Shaping a minibinder against a bacterial DUF523 protein

How can a small protein hold a surface that is partly oily and partly charged? At this site on a bacterial DUF523 domain-containing protein, helices expose leucine and methionine beside glutamates, while neighbouring loops offer backbone groups and mixed charges. A binder has to cover the hydrophobic patch and still give the polar groups suitable partners.

The target sequence is: MHKILISACLLGERVRYDGKHSSIHSDVLQAWEQQGRLIPLCPEVAGGLPIPRPPAEIEAGDAKAVIKGEGAIRRKDGSDVTEAFMAGAEMALALCMQHDIRIAILKEGSPSCGVNRLNDGSFSGIKISGQGVTACLLAQHGISVFSEFQTEEAETRLDQLTRYHFGE

The starting binder, 87 residues long, is: DEIEKEIKETEKEMEEIEKLMEELIEKMKNHSYSPEPYYFYLPDGRKVPFPFEGDGEEKEFAMRFLDYYFAYMRLLRKLRRLERKLR

Predicted starting complex, target first:
Amino acid sequence: MHKILISACLLGERVRYDGKHSSIHSDVLQAWEQQGRLIPLCPEVAGGLPIPRPPAEIEAGDAKAVIKGEGAIRRKDGSDVTEAFMAGAEMALALCMQHDIRIAILKEGSPSCGVNRLNDGSFSGIKISGQGVTACLLAQHGISVFSEFQTEEAETRLDQLTRYHFGE
Amino acid sequence: DEIEKEIKETEKEMEEIEKLMEELIEKMKNHSYSPEPYYFYLPDGRKVPFPFEGDGEEKEFAMRFLDYYFAYMRLLRKLRRLERKLR
Repeated sequence: MHKILISACLLGERVRYDGKHSSIHSDVLQAWEQQGRLIPLCPEVAGGLPIPRPPAEIEAGDAKAVIKGEGAIRRKDGSDVTEAFMAGAEMALALCMQHDIRIAILKEGSPSCGVNRLNDGSFSGIKISGQGVTACLLAQHGISVFSEFQTEEAETRLDQLTRYHFGE
Repeated sequence: DEIEKEIKETEKEMEEIEKLMEELIEKMKNHSYSPEPYYFYLPDGRKVPFPFEGDGEEKEFAMRFLDYYFAYMRLLRKLRRLERKLR
């Protein structure tokens, strides 16, 4: 049975930077939870960041640069939280490899888990296309990443993996 | 100076980890792979397959490789920060 990584806040855990959760109603996620497929993680908390915490943004929204050591993740006051974010992303990848996870459902818009959008690094509320560092790291290593708005696409991907696993 | 010394120490640690990673790559080379392996993209441009459903020994090699890979990448980020300080 294929396990699925999910951002913990999407299951009601109060782990967001502001201490809230992002619980959603999804028949797909509910079914997967009932099947015991979901493995929750909050990469920011796993990387050692407190709850609550000041918001952080990726410089220029460029997670690939951060992963290569050519960028940073900073709070508005300039403090550097890059290694905490990267530690959480690495724990997510390790968890995926440990449990043979091929699919991750990640909270859209965050500097860690954003799949299609994130802040541009200016602390101005401007969103751009891009991935957070956890989403980017997982995708670079062959894990299919989906936001909470892409659960049907994730379901299609799980079906493909199931057919492949059973022989053909 | 102290920054240049730290750079050399970091590079030496990275070389040691590179040797450990190369040993594991060689050990995994002839092992069974999942039909859809994960891939690692090393900083030198190589694409290294990662066993998806290896049992026992293959999984142990893969997870150990992952530990070394993370250690290497943390040192690489540190190295690049140090190099920027020299500017």

Every structure and change in binding here is a computed prediction, and none is a measurement. At the start, the binder's loop residues Y38 and F40, with M63 and L66 of its second helix, surround target M97. Arginines farther along that helix face target E70, E83 and E90. All mutations are in the binder, and each variant is built on and compared with the best design so far, the incumbent.

Up, down or flat: where does predicted binding go after F52D and R77V? Sharply down. Loop residue F52 rests against target H2, D100 and R102, while helical R77 lies on target G69 and M86 and forms salt bridges with E83 and E90. The variant has no reliable pose, so its contacts are unknown. Plausibly, aspartate is unwelcome near target D100, and valine is too short and uncharged to replace arginine.

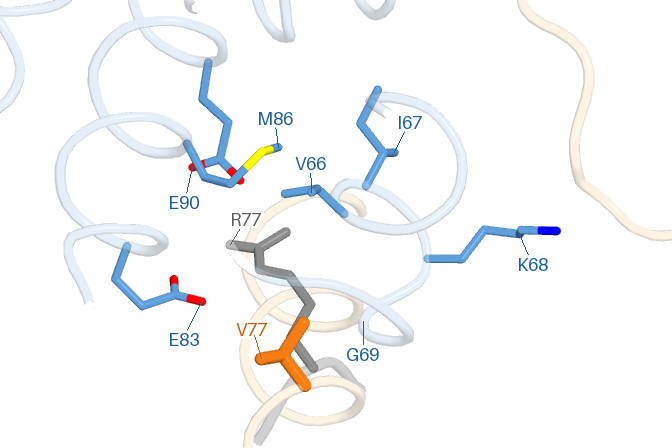
R77V overlaid on the starting pose near target M86, E83 and E90, with the old side chain gray, the new one orange and target residues blue. Throughout, dashed lines are the polar contacts of just the one model drawn; the discussion ignores those that don't recur across predictions.

Are Y39L and F70L likely to strengthen binding? Yes, the model favors them. In the loop, Y39 only grazes target Q140 and H141, whereas L39 packs against H141 and hydrogen-bonds to it through the backbone. On the helix, L70 keeps the contact with target E90 but gives up L93. Leucine may let the loop settle closer, though either mutation could be responsible. This variant becomes the incumbent.

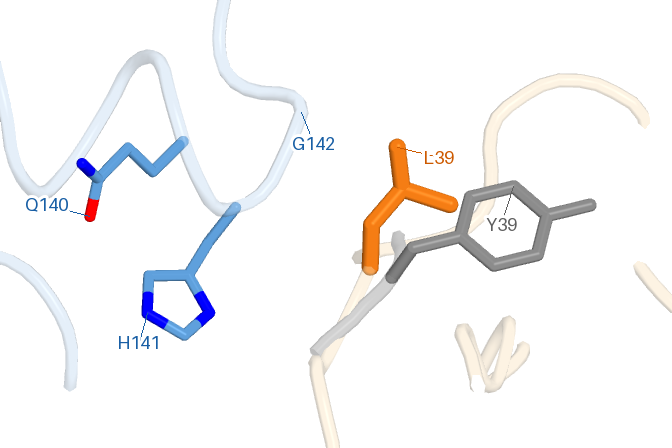
Y39L beside target Q140, H141 and G142.

What do F52H, Y69R and R77K do to predicted affinity? They lower it greatly, and no dependable pose emerges. In the incumbent, F52 touches target M97, the helical Y69 leans on target H141, and R77 bridges target E83 and E90. Lysine keeps the charge but lacks arginine's broad hydrogen-bonding tip. The more polar replacements for the aromatic residues could equally be at fault.

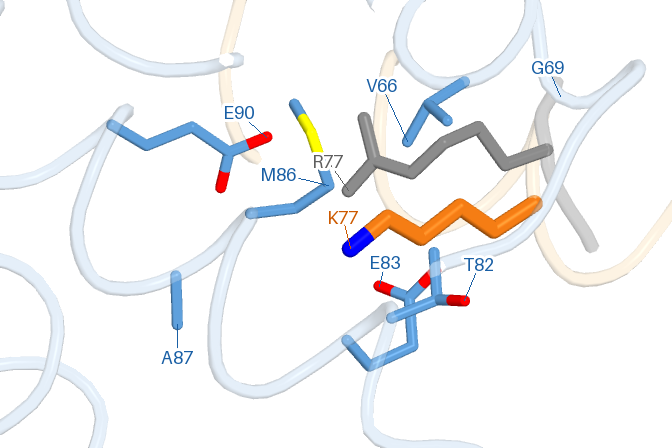
R77K overlaid on the incumbent's pose near target E83, M86 and E90.

After Y38V and L70Y, is modelled binding up, down or flat? Far down. Y38 packs against target M97, R102 and I143, and hydrogen-bonds to R102 and the backbone of C96 and I101. Valine, short and without a hydroxyl, touches only target M97 and H141, and binder L39 loses its backbone bonds too. Y70 regains target L93, which evidently does not compensate.

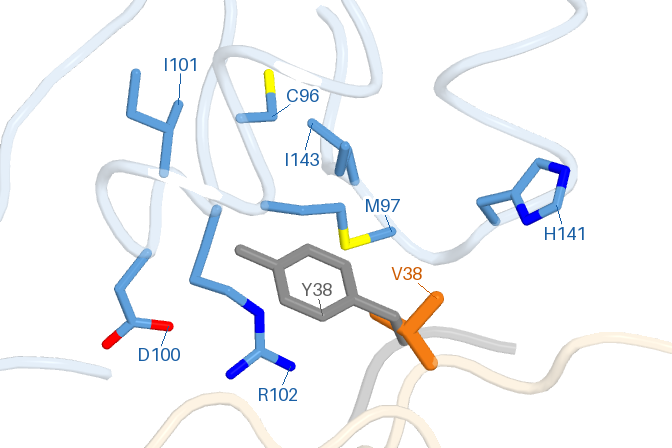
Y38V among target C96, M97, I101, R102 and I143.

Is the combination of Y38M, F40Q and K59Q expected to tighten binding? No, it probably weakens it greatly. Neither M38 nor Q40 keeps a steady hold on the target, where the original rings both cover M97. On the helix, Q59 retains a hydrogen bond to the backbone of target Q98 but cannot form lysine's salt bridge with D100. The binder shifts, and its E36 loses target R102 and R157, suggesting that the loop has come loose.

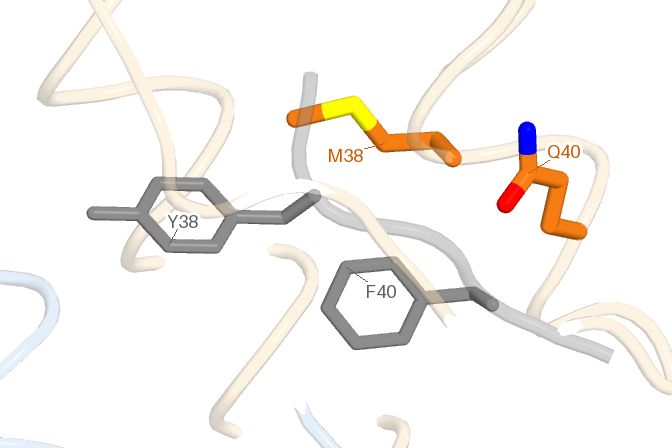
Y38M and F40Q, with the earlier binder overlaid on the variant's pose and no target residue close enough to draw.

What happens to computed affinity with Y69F, R74W and R77W? It falls steeply, leaving no trustworthy pose. Y69F removes a hydroxyl from the ring beside target H141. The tryptophans replace the helical arginines that pair with target E90, and bulky neutral rings seem poor partners for an exposed carboxylate.

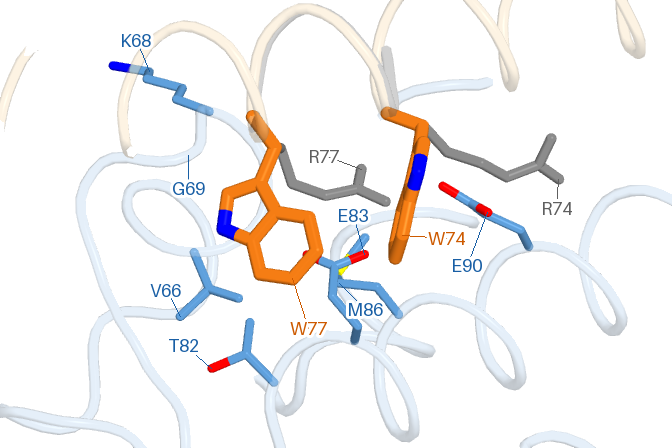
R74W and R77W overlaid on the incumbent's pose near target E83, M86 and E90.

Do F40I and R80K send predicted binding up, down or nowhere? Down. F40 covers target M97 and H141, but isoleucine only brushes H141, and neighbouring binder L39 loses part of its grip. Near the helix end, K80 preserves arginine's salt bridge with target E70 and hydrogen bond to the K68 backbone, but packs only against G69, no longer K68 and E70. Both mutations reduce packing, so either may contribute.

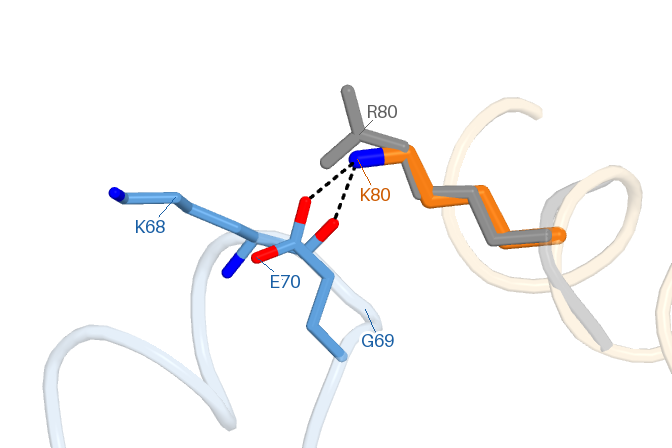
R80K beside target K68, G69 and E70.

Are L70F and R80K likely to improve binding? No, it is predicted to weaken. Restoring phenylalanine recovers the contact with target L93, while K80 again keeps its polar bonds and loses packing. Two setbacks now share R80K, which casts suspicion on lysine without isolating it. An added contact alone is no guarantee of a better design.

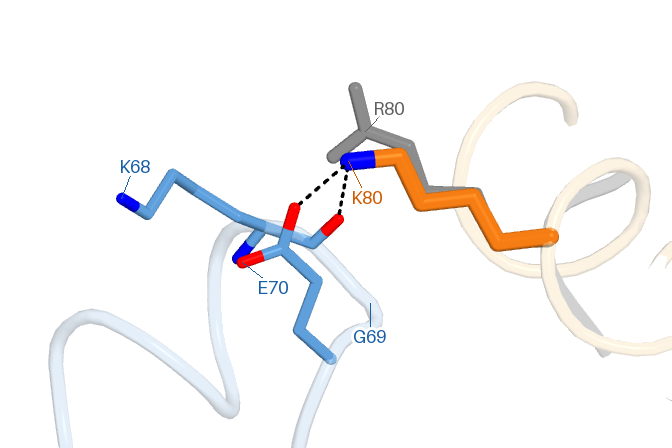
R80K next to the target loop at K68, G69 and E70.

How do Y69W, R74N and R84H affect predicted affinity? They cut it sharply. The binder shifts, with W69 lying on target E90 and L93 instead of H141. N74 trades the salt bridge with target E90 for a glancing touch on A87, and H84 loses arginine's hydrogen bond to the backbone of target G69. Binder Y38 also loses hydrogen bonds, so the disturbance reaches the loop.

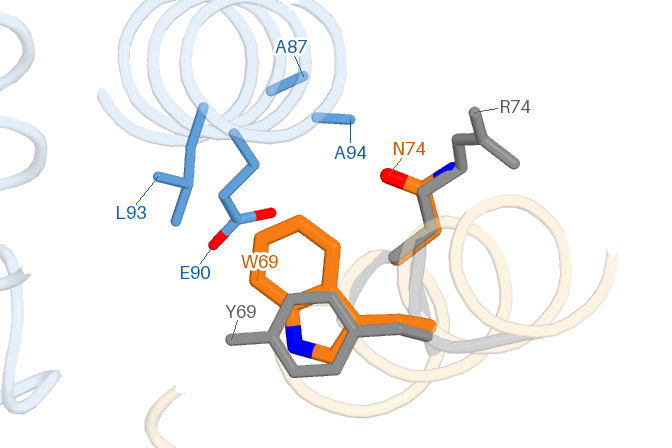
Y69W and R74N near target A87, E90 and L93, with the earlier binder overlaid on the variant's pose.

Up, down or flat for P35R, Y38M and L66F? Down, by prediction. R35 gains contact with target Y164, and F66 covers the same target L93, A94 and M97 as leucine. M38 keeps only target M97, losing tyrosine's hydrogen bonds, and the backbone bonds of binder L39 go too. This again suggests that hydrophobicity alone is insufficient at position 38.

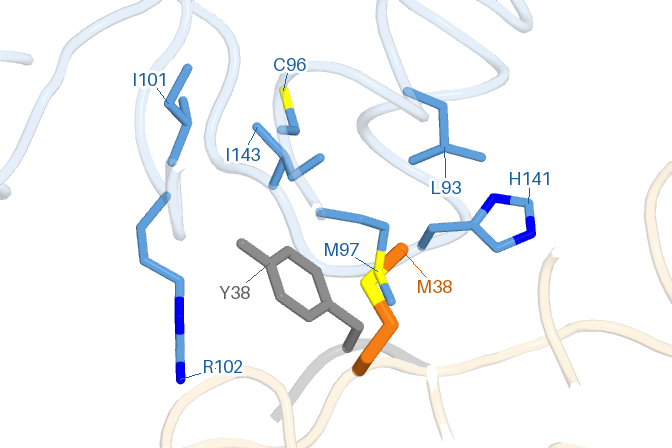
Y38M among target C96, M97, I101 and R102.

Should K59R, R80M and R84E strengthen binding? No, a large loss is predicted. R59 bonds to the backbone of target M97 but gives up Q98 and the D100 salt bridge. M80 still packs on target G69 and E70, without arginine's polar bonds, and E84 has no steady partner. Making this helix end more negative probably suits target E70 poorly.

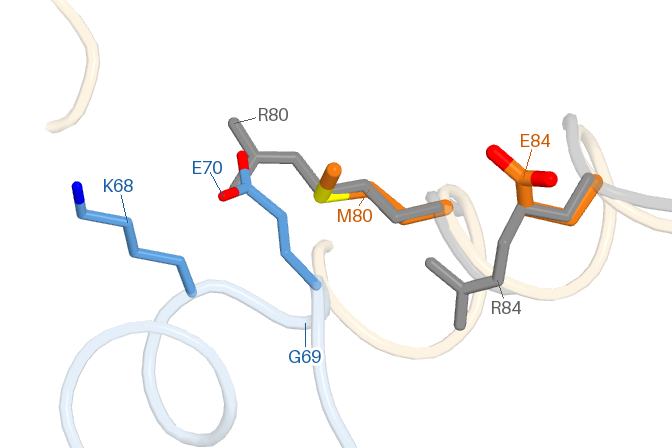
R80M and R84E near target K68, G69 and E70.

What do F40W, R77A and R81M do to modelled affinity? They reduce it greatly, and the binder cannot be placed with confidence. Tryptophan may crowd the space F40 occupies by target M97 and H141. The helix mutations remove the charges facing target E83, and alanine also lacks the reach to cover M86.

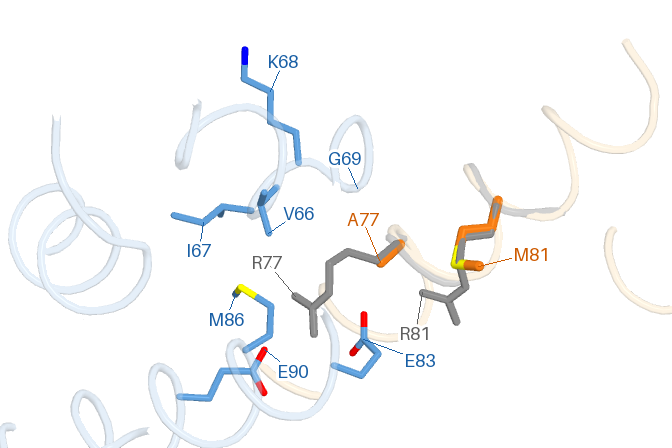
R77A and R81M overlaid on the incumbent's pose near target E83, M86 and E90.

Is predicted binding up, down or flat after T10I, P35D and L76Y? Up. None of the original residues has a steady target contact, and I10, in the first helix, still has none. D35 now packs against target Y164, and Y76 against target K68, whose long side chain can suit an aromatic face. Binder R77 gains target I67 but loses its E83 salt bridge. Added packing at both edges may explain the gain, and all three mutations enter the new incumbent.

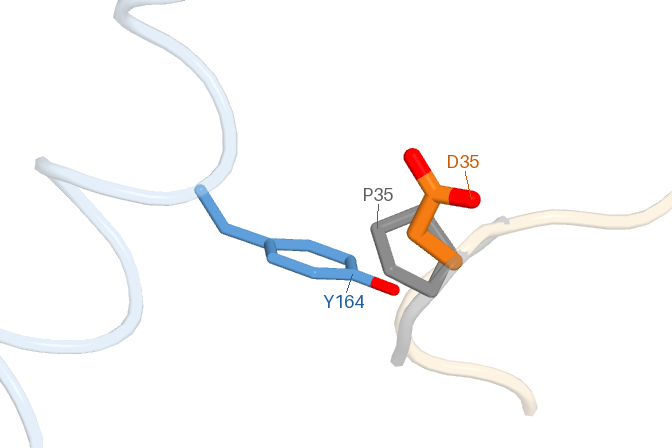
P35D beside target Y164.

Are E18L, Y33F and D67E likely to strengthen binding? No, they are probably neutral. These positions, in the first helix, loop and second helix respectively, have no steady target contact before or after. Binder R77 loses its contact with target M86 at no evident cost, and the incumbent stays.

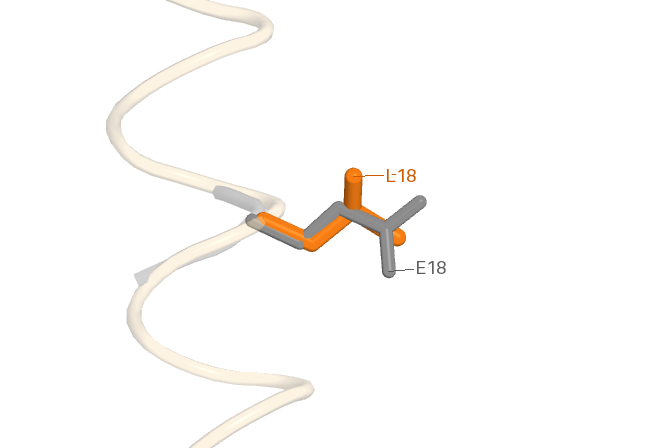
E18L, with no target residue close enough to draw.

What do K8E, E11K and E18L do to expected affinity? They leave it essentially unchanged. All lie in the first helix, away from the target, which is probably why even charge reversals are tolerated. They are not kept.

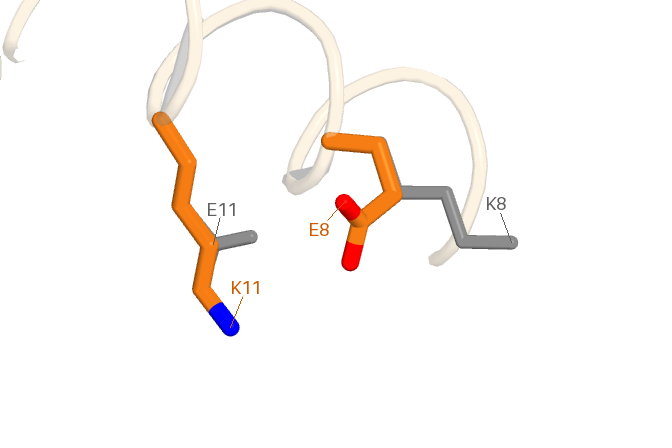
K8E and E11K, with no target residue close enough to draw.

Up, down or flat: how is binding predicted to move with E58L and D67E? Down. Neither second-helix position steadily touches the target, before or after. Binder E53 loses a salt bridge with target R102, while binder F52 and K59 gain packing, so the contacts offer no clear explanation. D67E appears earlier in a neutral variant, which points tentatively to E58L.

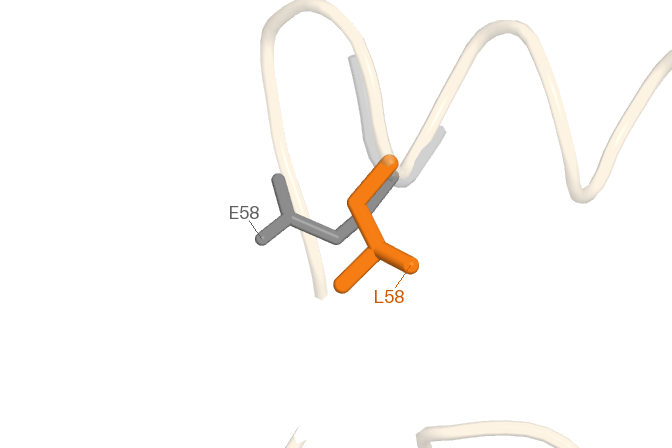
E58L, with no target residue close enough to draw.

Are L70E, R74E and R81I likely to strengthen binding? No, the prediction is far weaker, with no credible pose. L70 and R74 both lie against target E90, so glutamates there would replace packing and a salt bridge with likely repulsion. R81 by now only skims target G69 and E83, making its loss a less obvious cause.

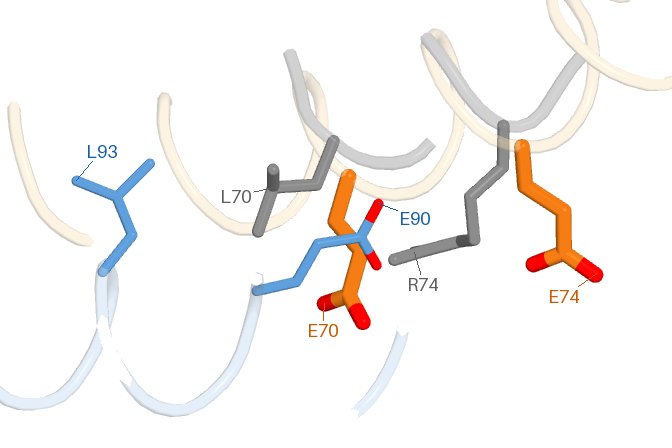
L70E and R74E overlaid on the incumbent's pose near target E90 and L93.

The best design overall carries T10I, P35D, Y39L, F70L and L76Y. It has a confidently modelled interface and is predicted to bind far better than the start.

Its sequence is: DEIEKEIKEIEKEMEEIEKLMEELIEKMKNHSYSDEPYLFYLPDGRKVPFPFEGDGEEKEFAMRFLDYYLAYMRLYRKLRRLERKLR

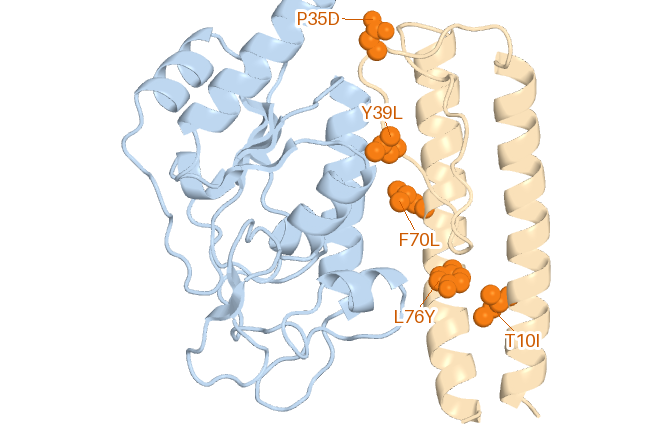
The final complex, with the target pale blue, the binder pale orange and side chains that differ from the start as orange spheres.

The predictions favor hydrophobic cover over target M97, supplied by binder Y38, F40, M63 and L66. Position 38 appears to need tyrosine's combination of ring and hydroxyl, with phenylalanine preferred at 40. Leucine at 39 accompanies backbone bonding to target H141, where binder Y69 also rests. Leucine at 70 belongs to the favored design, as do D35 and Y76 at the edges, though none is tested alone.

Around this core, the predictions favor matched charges: binder E36 toward target R157, K59 toward D100, R74 and R77 toward E90, and R80 toward E70, with R84 nearby. They argue against shrinking the loop's aromatic residues, replacing these arginines even with lysine, or putting acids opposite the target's glutamates. The first helix looks tolerant where tested, but a position without direct contacts is not automatically free to change.